# Nanobody substitutions against a PqqD family protein

The target is a PqqD family protein from Sporolactobacillus. Its binding site combines a strand with neighboring loops and helices. None of these nanobodies has been made or assayed; all structures and binding effects are predictions.

Target sequence: METYYIRKKDRDTVEVEDEDSLMIIDTDVSTVTRLNGTGSQCWALLKERQSSESLARSLLTEQKQVTGDNELSRLSSDIQIFLDEMVHCGLIENEG

Starting nanobody: QVQLQESGGGSVQAGGSLTLSCAASGYTFSNFDMGWFRQAPGKENEGVAAISSSDGSTTYADSVKGRFTISRDNAKDTVYLRMNSLKPEDTAIYYCASWRSFDYEDLWIEYWGQGTQVTVSS

The two are predicted to dock like this:
Amino acid sequence: METYYIRKKDRDTVEVEDEDSLMIIDTDVSTVTRLNGTGSQCWALLKERQSSESLARSLLTEQKQVTGDNELSRLSSDIQIFLDEMVHCGLIENEG
Amino acid sequence: QVQLQESGGGSVQAGGSLTLSCAASGYTFSNFDMGWFRQAPGKENEGVAAISSSDGSTTYADSVKGRFTISRDNAKDTVYLRMNSLKPEDTAIYYCASWRSFDYEDLWIEYWGQGTQVTVSS
Repeated sequence: METYYIRKKDRDTVEVEDEDSLMIIDTDVSTVTRLNGTGSQCWALLKERQSSESLARSLLTEQKQVTGDNELSRLSSDIQIFLDEMVHCGLIENEG
Repeated sequence: QVQLQESGGGSVQAGGSLTLSCAASGYTFSNFDMGWFRQAPGKENEGVAAISSSDGSTTYADSVKGRFTISRDNAKDTVYLRMNSLKPEDTAIYYCASWRSFDYEDLWIEYWGQGTQVTVSS
């Protein structure tokens, strides 16, 4: 069973671009989450329902990389851990 | 919700000492590297000290080596910055930061606190 994720729609956050990164400001607690280029690309795609594999495929396609199953699998694994942290910190939610 | 809450800032005379604390909550603190950054008036944000989540290794800006010590307590989800022999040049807002990088080098997440003011008088 593949788990899917999406941005929480009811969070009170402000987004600010800062050079090659994205700042997500939680107005309730004044904590700032900063994502780098790849993390911000994941964040943008998470406006719609995504899995770790769908994110990995989208990122590799955007980078125009010819990849084998090993490269996709490694990126998917890293993205899965990243998604787990984003759920933990309250920026996204899963459908599970 | 993620919270990084700095404390311990204040005013001190040159040559004095301060210890900053940063209490973390709402995420898996032990998996994240921790560090301190500062921004003086009219200057860019600069890294001060960092401590690794994996082996506890530390790094320091040249300007603070030998004077500042970073440490972490994973049982209390807290990072500390002990600042000795303070100089007026150390006057800045000090920010606690927490980050995690992955095997895919372009994938990174950082959390930042609101900052605490440190003022060093001559």

Numbering runs sequentially along each chain. Substitutions are always in the nanobody, and each variant is compared with the best design so far, called the reference.

## Variant 1

Gly26 grazes the target, whose Thr38 contacts Asp106 and Leu107, while Ile109 packs against target Thr33, Leu35 and Phe82. With G26Y, D106S, L107I and I109F, would you predict a stronger or weaker binder?

Weaker. No reliable binding pose emerges, and the four effects cannot be separated.

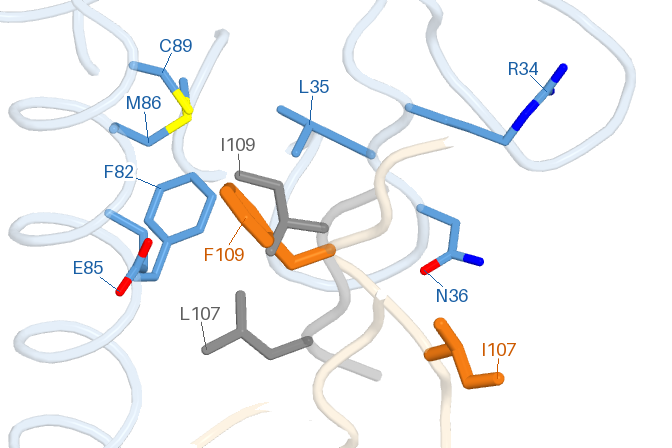
I109F and L107I near target Leu35 and Phe82, with old side chains gray, new ones orange and target residues blue. These views use one predicted model apiece and draw its polar contacts as dashes; the text goes by what most predictions agree on, which may be fewer bonds.

## Variant 2

Phe102 rests against target Asp78, Ile81 and Phe82, and Trp108 against target Asn36. Are G26N, F102R, W108L and I109F together beneficial, detrimental or neutral?

Strongly detrimental, by prediction, with no convincing pose. Placing arginine on a largely nonpolar patch may contribute.

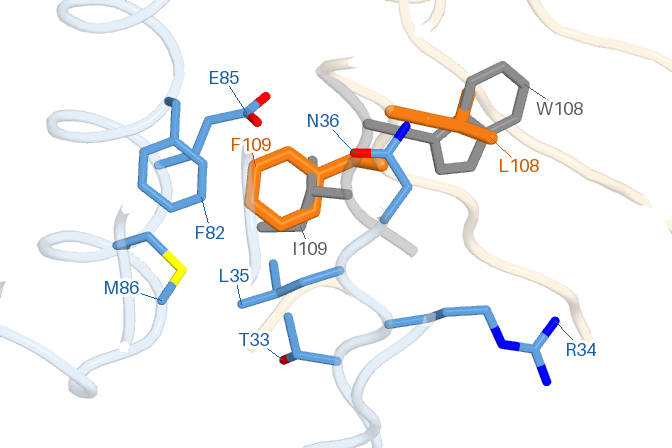
I109F and W108L near target Leu35, Asn36 and Phe82.

## Variant 3

Phe32 packs on target Glu85, Arg100 brushes target Ile81, and both Phe102 and Asp103 contact target Asp78. How does the F32L, R100M, F102L, D103Y variant compare with the reference?

It is predicted to bind more weakly, and its placement is uncertain. Losing two aromatic rings from the interface is a possible cause.

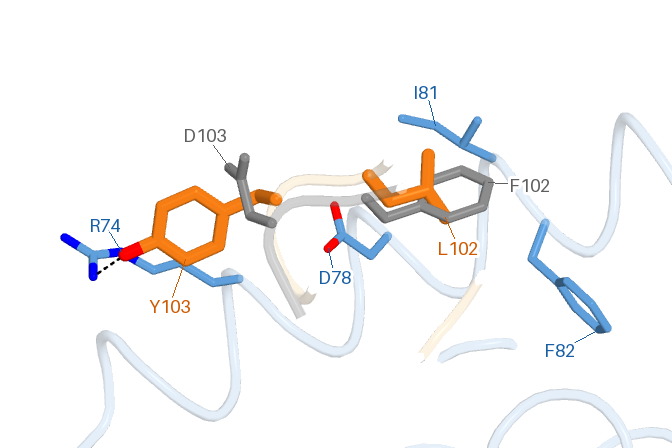
F102L and D103Y near target Asp78, Ile81 and Phe82.

## Variant 4

Trp108, in CDR3, packs against target Asn36 and forms a backbone hydrogen bond to it. Would W108G hold the target more firmly?

Yes, more firmly in the model, and it becomes the reference. Gly108 only skims the target, while Asp106 loses two hydrogen bonds and gains packing on target Gly37. These contacts do not explain the gain; glycine may let the loop settle with less strain.

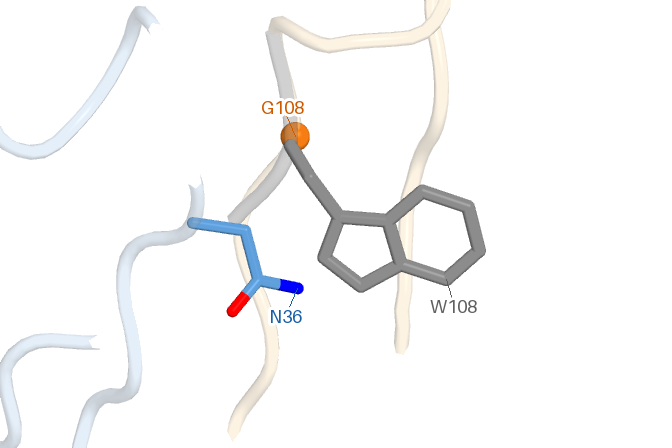
W108G beside target Asn36.

## Variant 5

Phe102 lies against target Asp78, Ile81 and Phe82. Is F102Y deleterious to binding?

No, it is predicted to be neutral, and the reference stays. Tyrosine touches the same three residues, suggesting that the added hydroxyl matters little.

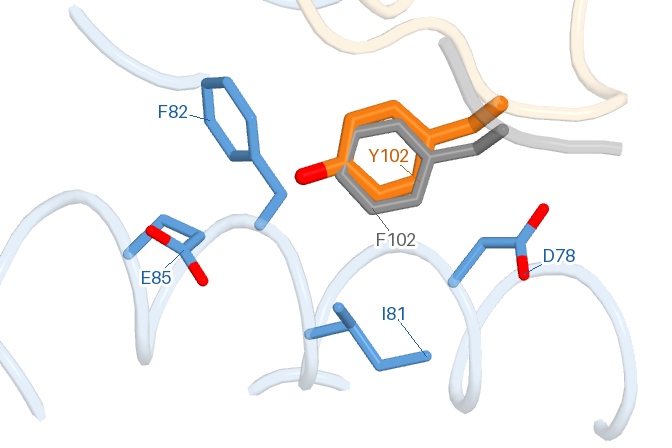
F102Y beside target Asp78, Ile81 and Phe82.

## Variant 6

Tyr104 contacts target Gln63, Leu75 and Asp78, Asp106 meets target Gly37 and Thr38, Gly108 makes little contact, and Tyr111 packs on target Thr33 and Cys89. Should Y104L, D106A, G108I and Y111W be carried forward?

No; they seem to undermine predicted binding severely, leaving no dependable pose. Leucine cannot make tyrosine's side-chain hydrogen bond, and isoleucine may stiffen the loop.

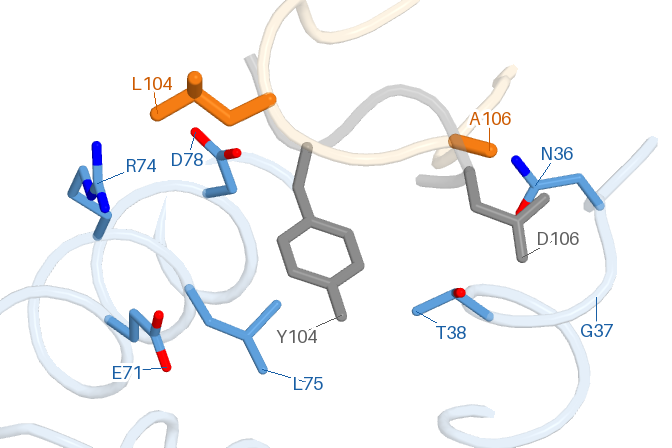
Y104L and D106A near target Thr38, Leu75 and Asp78.

## Variant 7

Phe102 packs on the target helix, and Asp103 makes a backbone hydrogen bond to target Asp78 despite their like charges. Would F102D with D103W give a stronger or weaker binder?

Weaker, the model says. Asp102 has no lasting contact, while Trp103 packs on target Ile81. A ring one position along, even with new contacts elsewhere, apparently cannot replace Phe102.

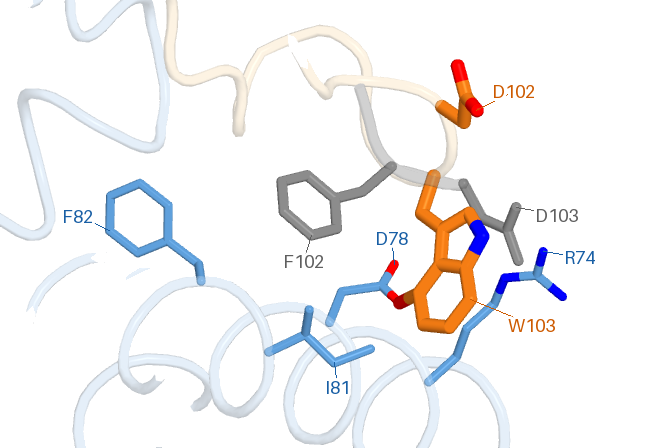
D103W and F102D near target Asp78, Ile81 and Phe82.

## Variant 8

Asp103 bonds to target Asp78, Leu107 nestles among target Thr38, Asp78, Ile79 and Phe82, and Glu110 forms a salt bridge with target Arg34. Which label fits D103R, L107S, G108A and E110V: beneficial, detrimental or neutral?

Detrimental, with a large predicted loss and no settled pose. Removing both a hydrophobic side chain and a charge pair is a plausible reason.

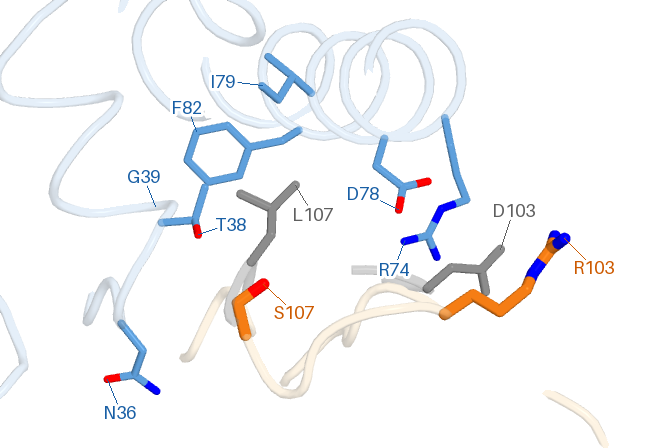
L107S and D103R laid onto the reference's pose, near target Thr38, Asp78 and Phe82.

## Variant 9

Phe102 still meets target Asp78, Ile81 and Phe82, and Ile109 packs on target Thr33 and Leu35. How does F102Y with I109L bind relative to the reference?

More tightly, by prediction, so both are kept. Leu109 packs on target Phe82. Arg100 gains a salt bridge to target Glu85, Tyr104 reaches target Arg74, and Glu105 hydrogen-bonds to target Thr38. Since F102Y alone is neutral, leucine's different branching probably helps reseat the loop.

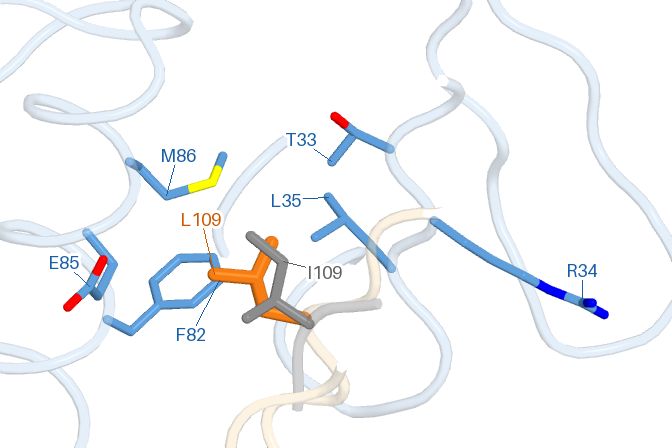
I109L near target Thr33, Leu35 and Phe82.

## Variant 10

Glu105 hydrogen-bonds to target Thr38, packs on target Leu75 and makes a backbone bond to target Asp78. Would E105V grip more firmly?

No, less firmly in the prediction. Valine keeps the packing and backbone bond, but the side-chain hydrogen bond goes, as does Leu107's packing on target Gly39. In this version of the loop, those losses may go uncompensated.

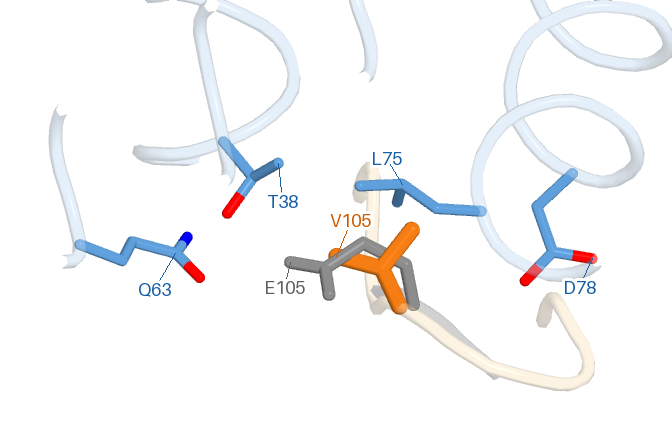
E105V near target Thr38, Leu75 and Asp78.

## Variant 11

Trp99 has no persistent target contact, Asp103 bonds to target Asp78, and Glu105 and Asp106 both bond to target Thr38. Is combining W99I, D103E, E105V and D106K deleterious?

No; it is predicted to be advantageous and becomes the reference. Val105 packs on target Leu75, Asp78 and Ile79, with backbone bonds to target Thr38 and Asp78. Glu103 and Lys106 retain backbone bonds, Ile99 makes no steady contact, and Arg100's salt bridge is lost. Valine's value evidently depends on its neighbors. A less negative loop may suit target Asp78, but no single substitution can be credited.

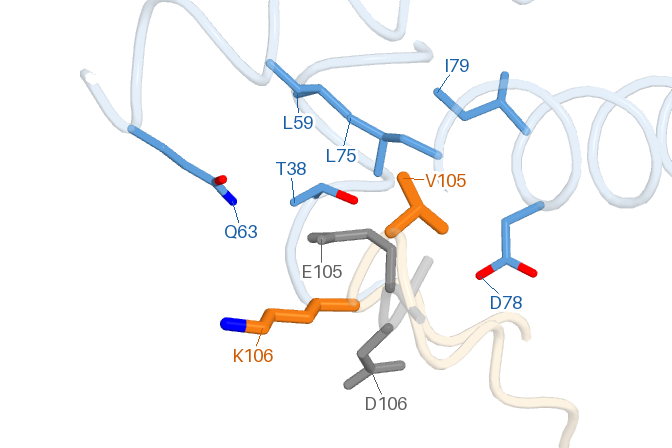
E105V and D106K near target Thr38, Leu75, Asp78 and Ile79.

## Variant 12

Gly26, Thr28 and Leu109 now touch the target only lightly, while Leu107 packs on target Thr38, Gly39 and Phe82. Are G26R, T28S, L107R and L109R worth keeping?

No; predicted binding falls sharply and no clear pose is found. Charged arginines probably fit poorly where leucines face nonpolar surface.

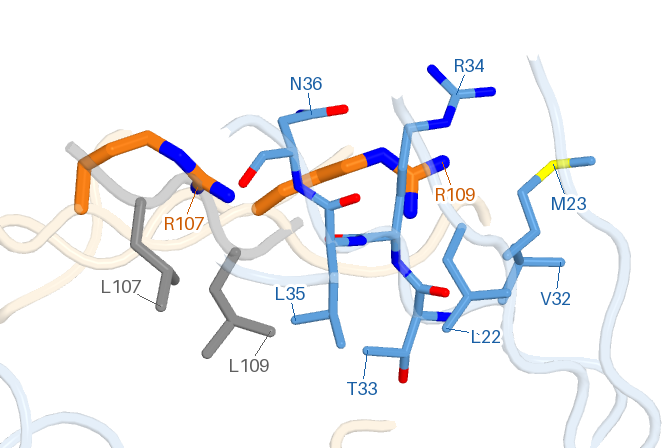
L107R and L109R laid onto the reference's pose, near target Thr33, Arg34 and Leu35.

## Variant 13

Gly26 and Thr28 skim target His88, Tyr102 packs on target Ile81 and Phe82, and Gly108 pairs its backbone with target Asn36. Would G26L, T28Y, Y102Q and G108L strengthen or weaken binding?

They are expected to weaken it greatly, and the pose is unresolved. Losing the ring at 102 or the flexibility at 108 could be responsible.

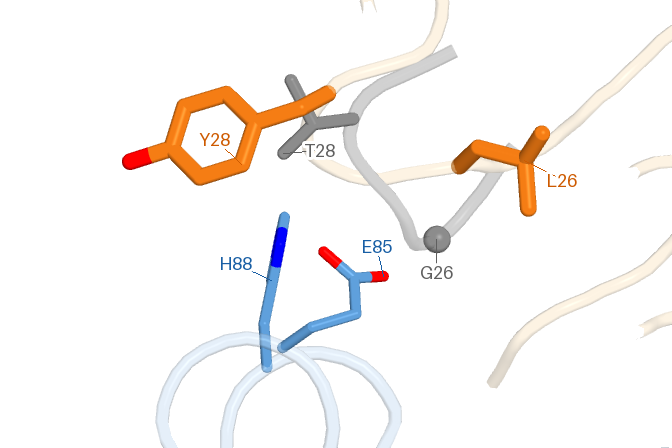
T28Y and G26L laid onto the reference's pose, near target Glu85 and His88.

## Variant 14

Gly108 and Glu110 both hydrogen-bond to target Asn36, and Glu110 holds its salt bridge to target Arg34. Is G108T with E110M beneficial, detrimental or neutral?

Heavily detrimental in the model. Both positions keep their backbone pairing, but methionine loses glutamate's salt bridge and hydrogen bond, and Lys106 loses its bond to target Thr38. Lost polar contacts and a stiffer loop may both matter.

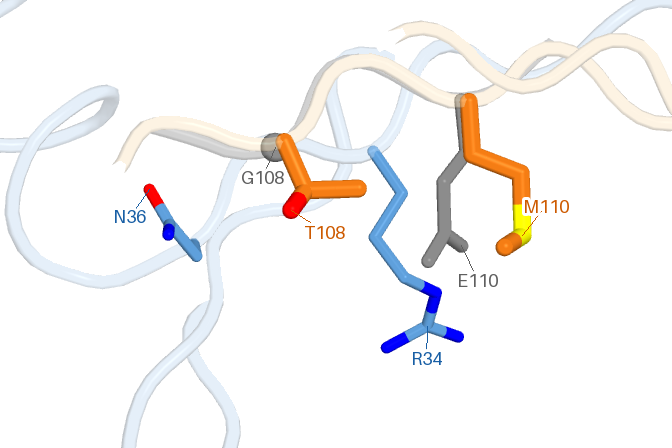
E110M and G108T beside target Arg34 and Asn36.

## Variant 15

Tyr102 lies against target Ile81 and Phe82. How does Y102L compare with the reference?

It is predicted to bind far more weakly, with no trustworthy pose. This lone substitution suggests that hydrophobicity is insufficient here and that the patch favors a broad, flat ring.

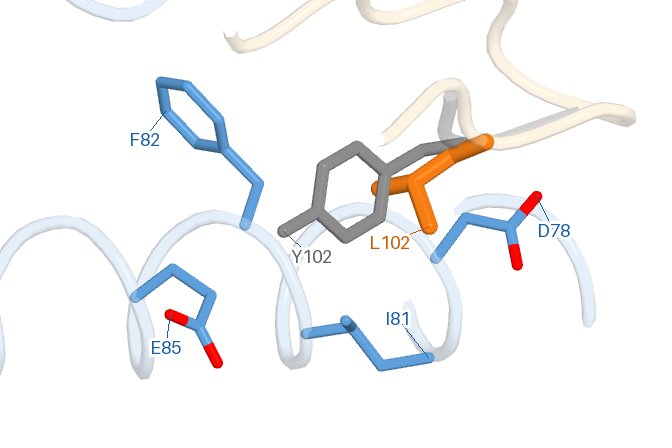
Y102L near target Ile81 and Phe82.

## Variant 16

Val105 and Leu107 pack against the target's helices, Gly108 pairs with target Asn36, and Tyr111 hydrogen-bonds to target Glu85. Would V105E, L107P, G108K and Y111F hold on more firmly?

No, much less firmly by prediction, and the binding arrangement is uncertain. Proline may distort the loop, and phenylalanine lacks tyrosine's bonding hydroxyl.

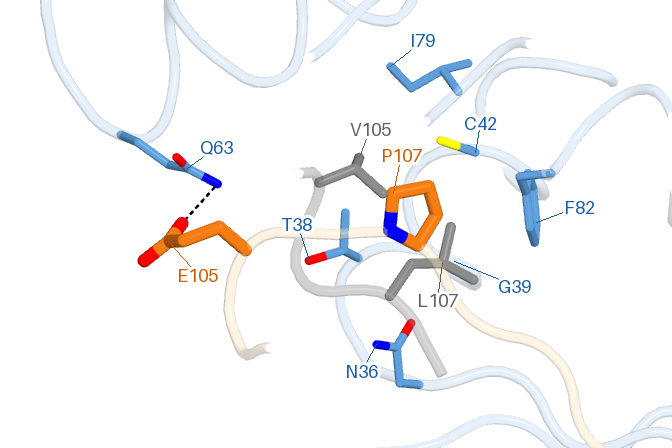
L107P and V105E near target Thr38, Ile79 and Phe82.

## The resulting design

Variant 11 is the best overall, carrying W99I, F102Y, D103E, E105V, D106K, W108G and I109L. Its predicted binding is far better than the starting design's, with moderate confidence in the interface.

Final nanobody: QVQLQESGGGSVQAGGSLTLSCAASGYTFSNFDMGWFRQAPGKENEGVAAISSSDGSTTYADSVKGRFTISRDNAKDTVYLRMNSLKPEDTAIYYCASIRSYEYVKLGLEYWGQGTQVTVSS

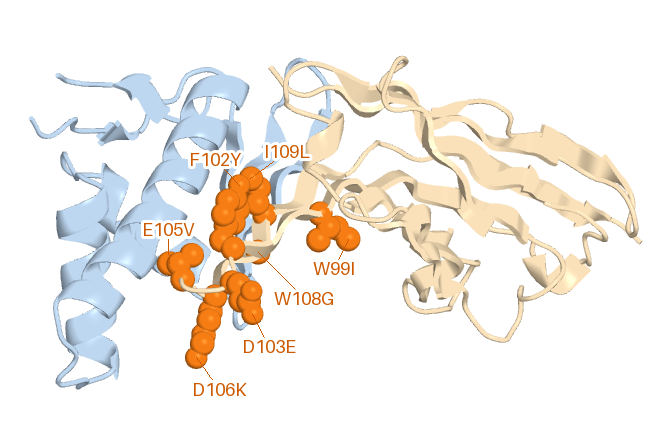
The final complex, with the target pale blue, the nanobody pale orange and changed side chains as orange spheres.

## What does this target want?

The predictions favor a CDR3 that pairs its backbone with target Arg34, Asn36 and Thr38 while packing against the helices, with framework Val2 and Trp112 bonding to the target strand.

The clearest preferences are phenylalanine or tyrosine at nanobody position 102, against target Ile81 and Phe82, and glycine at 108. Leucine is favored at 109 alongside Tyr102, and valine at 105 only with accompanying substitutions. Leu107 supplies nonpolar packing, Glu110 complements target Arg34, and Tyr104 and Tyr111 add aromatic contacts, though these four are only ever changed in combinations.

The predictions argue against removing the ring at 102 and, less directly, against restoring a side chain at 108, putting charge at 107 or 109, or giving up the glutamate at 110.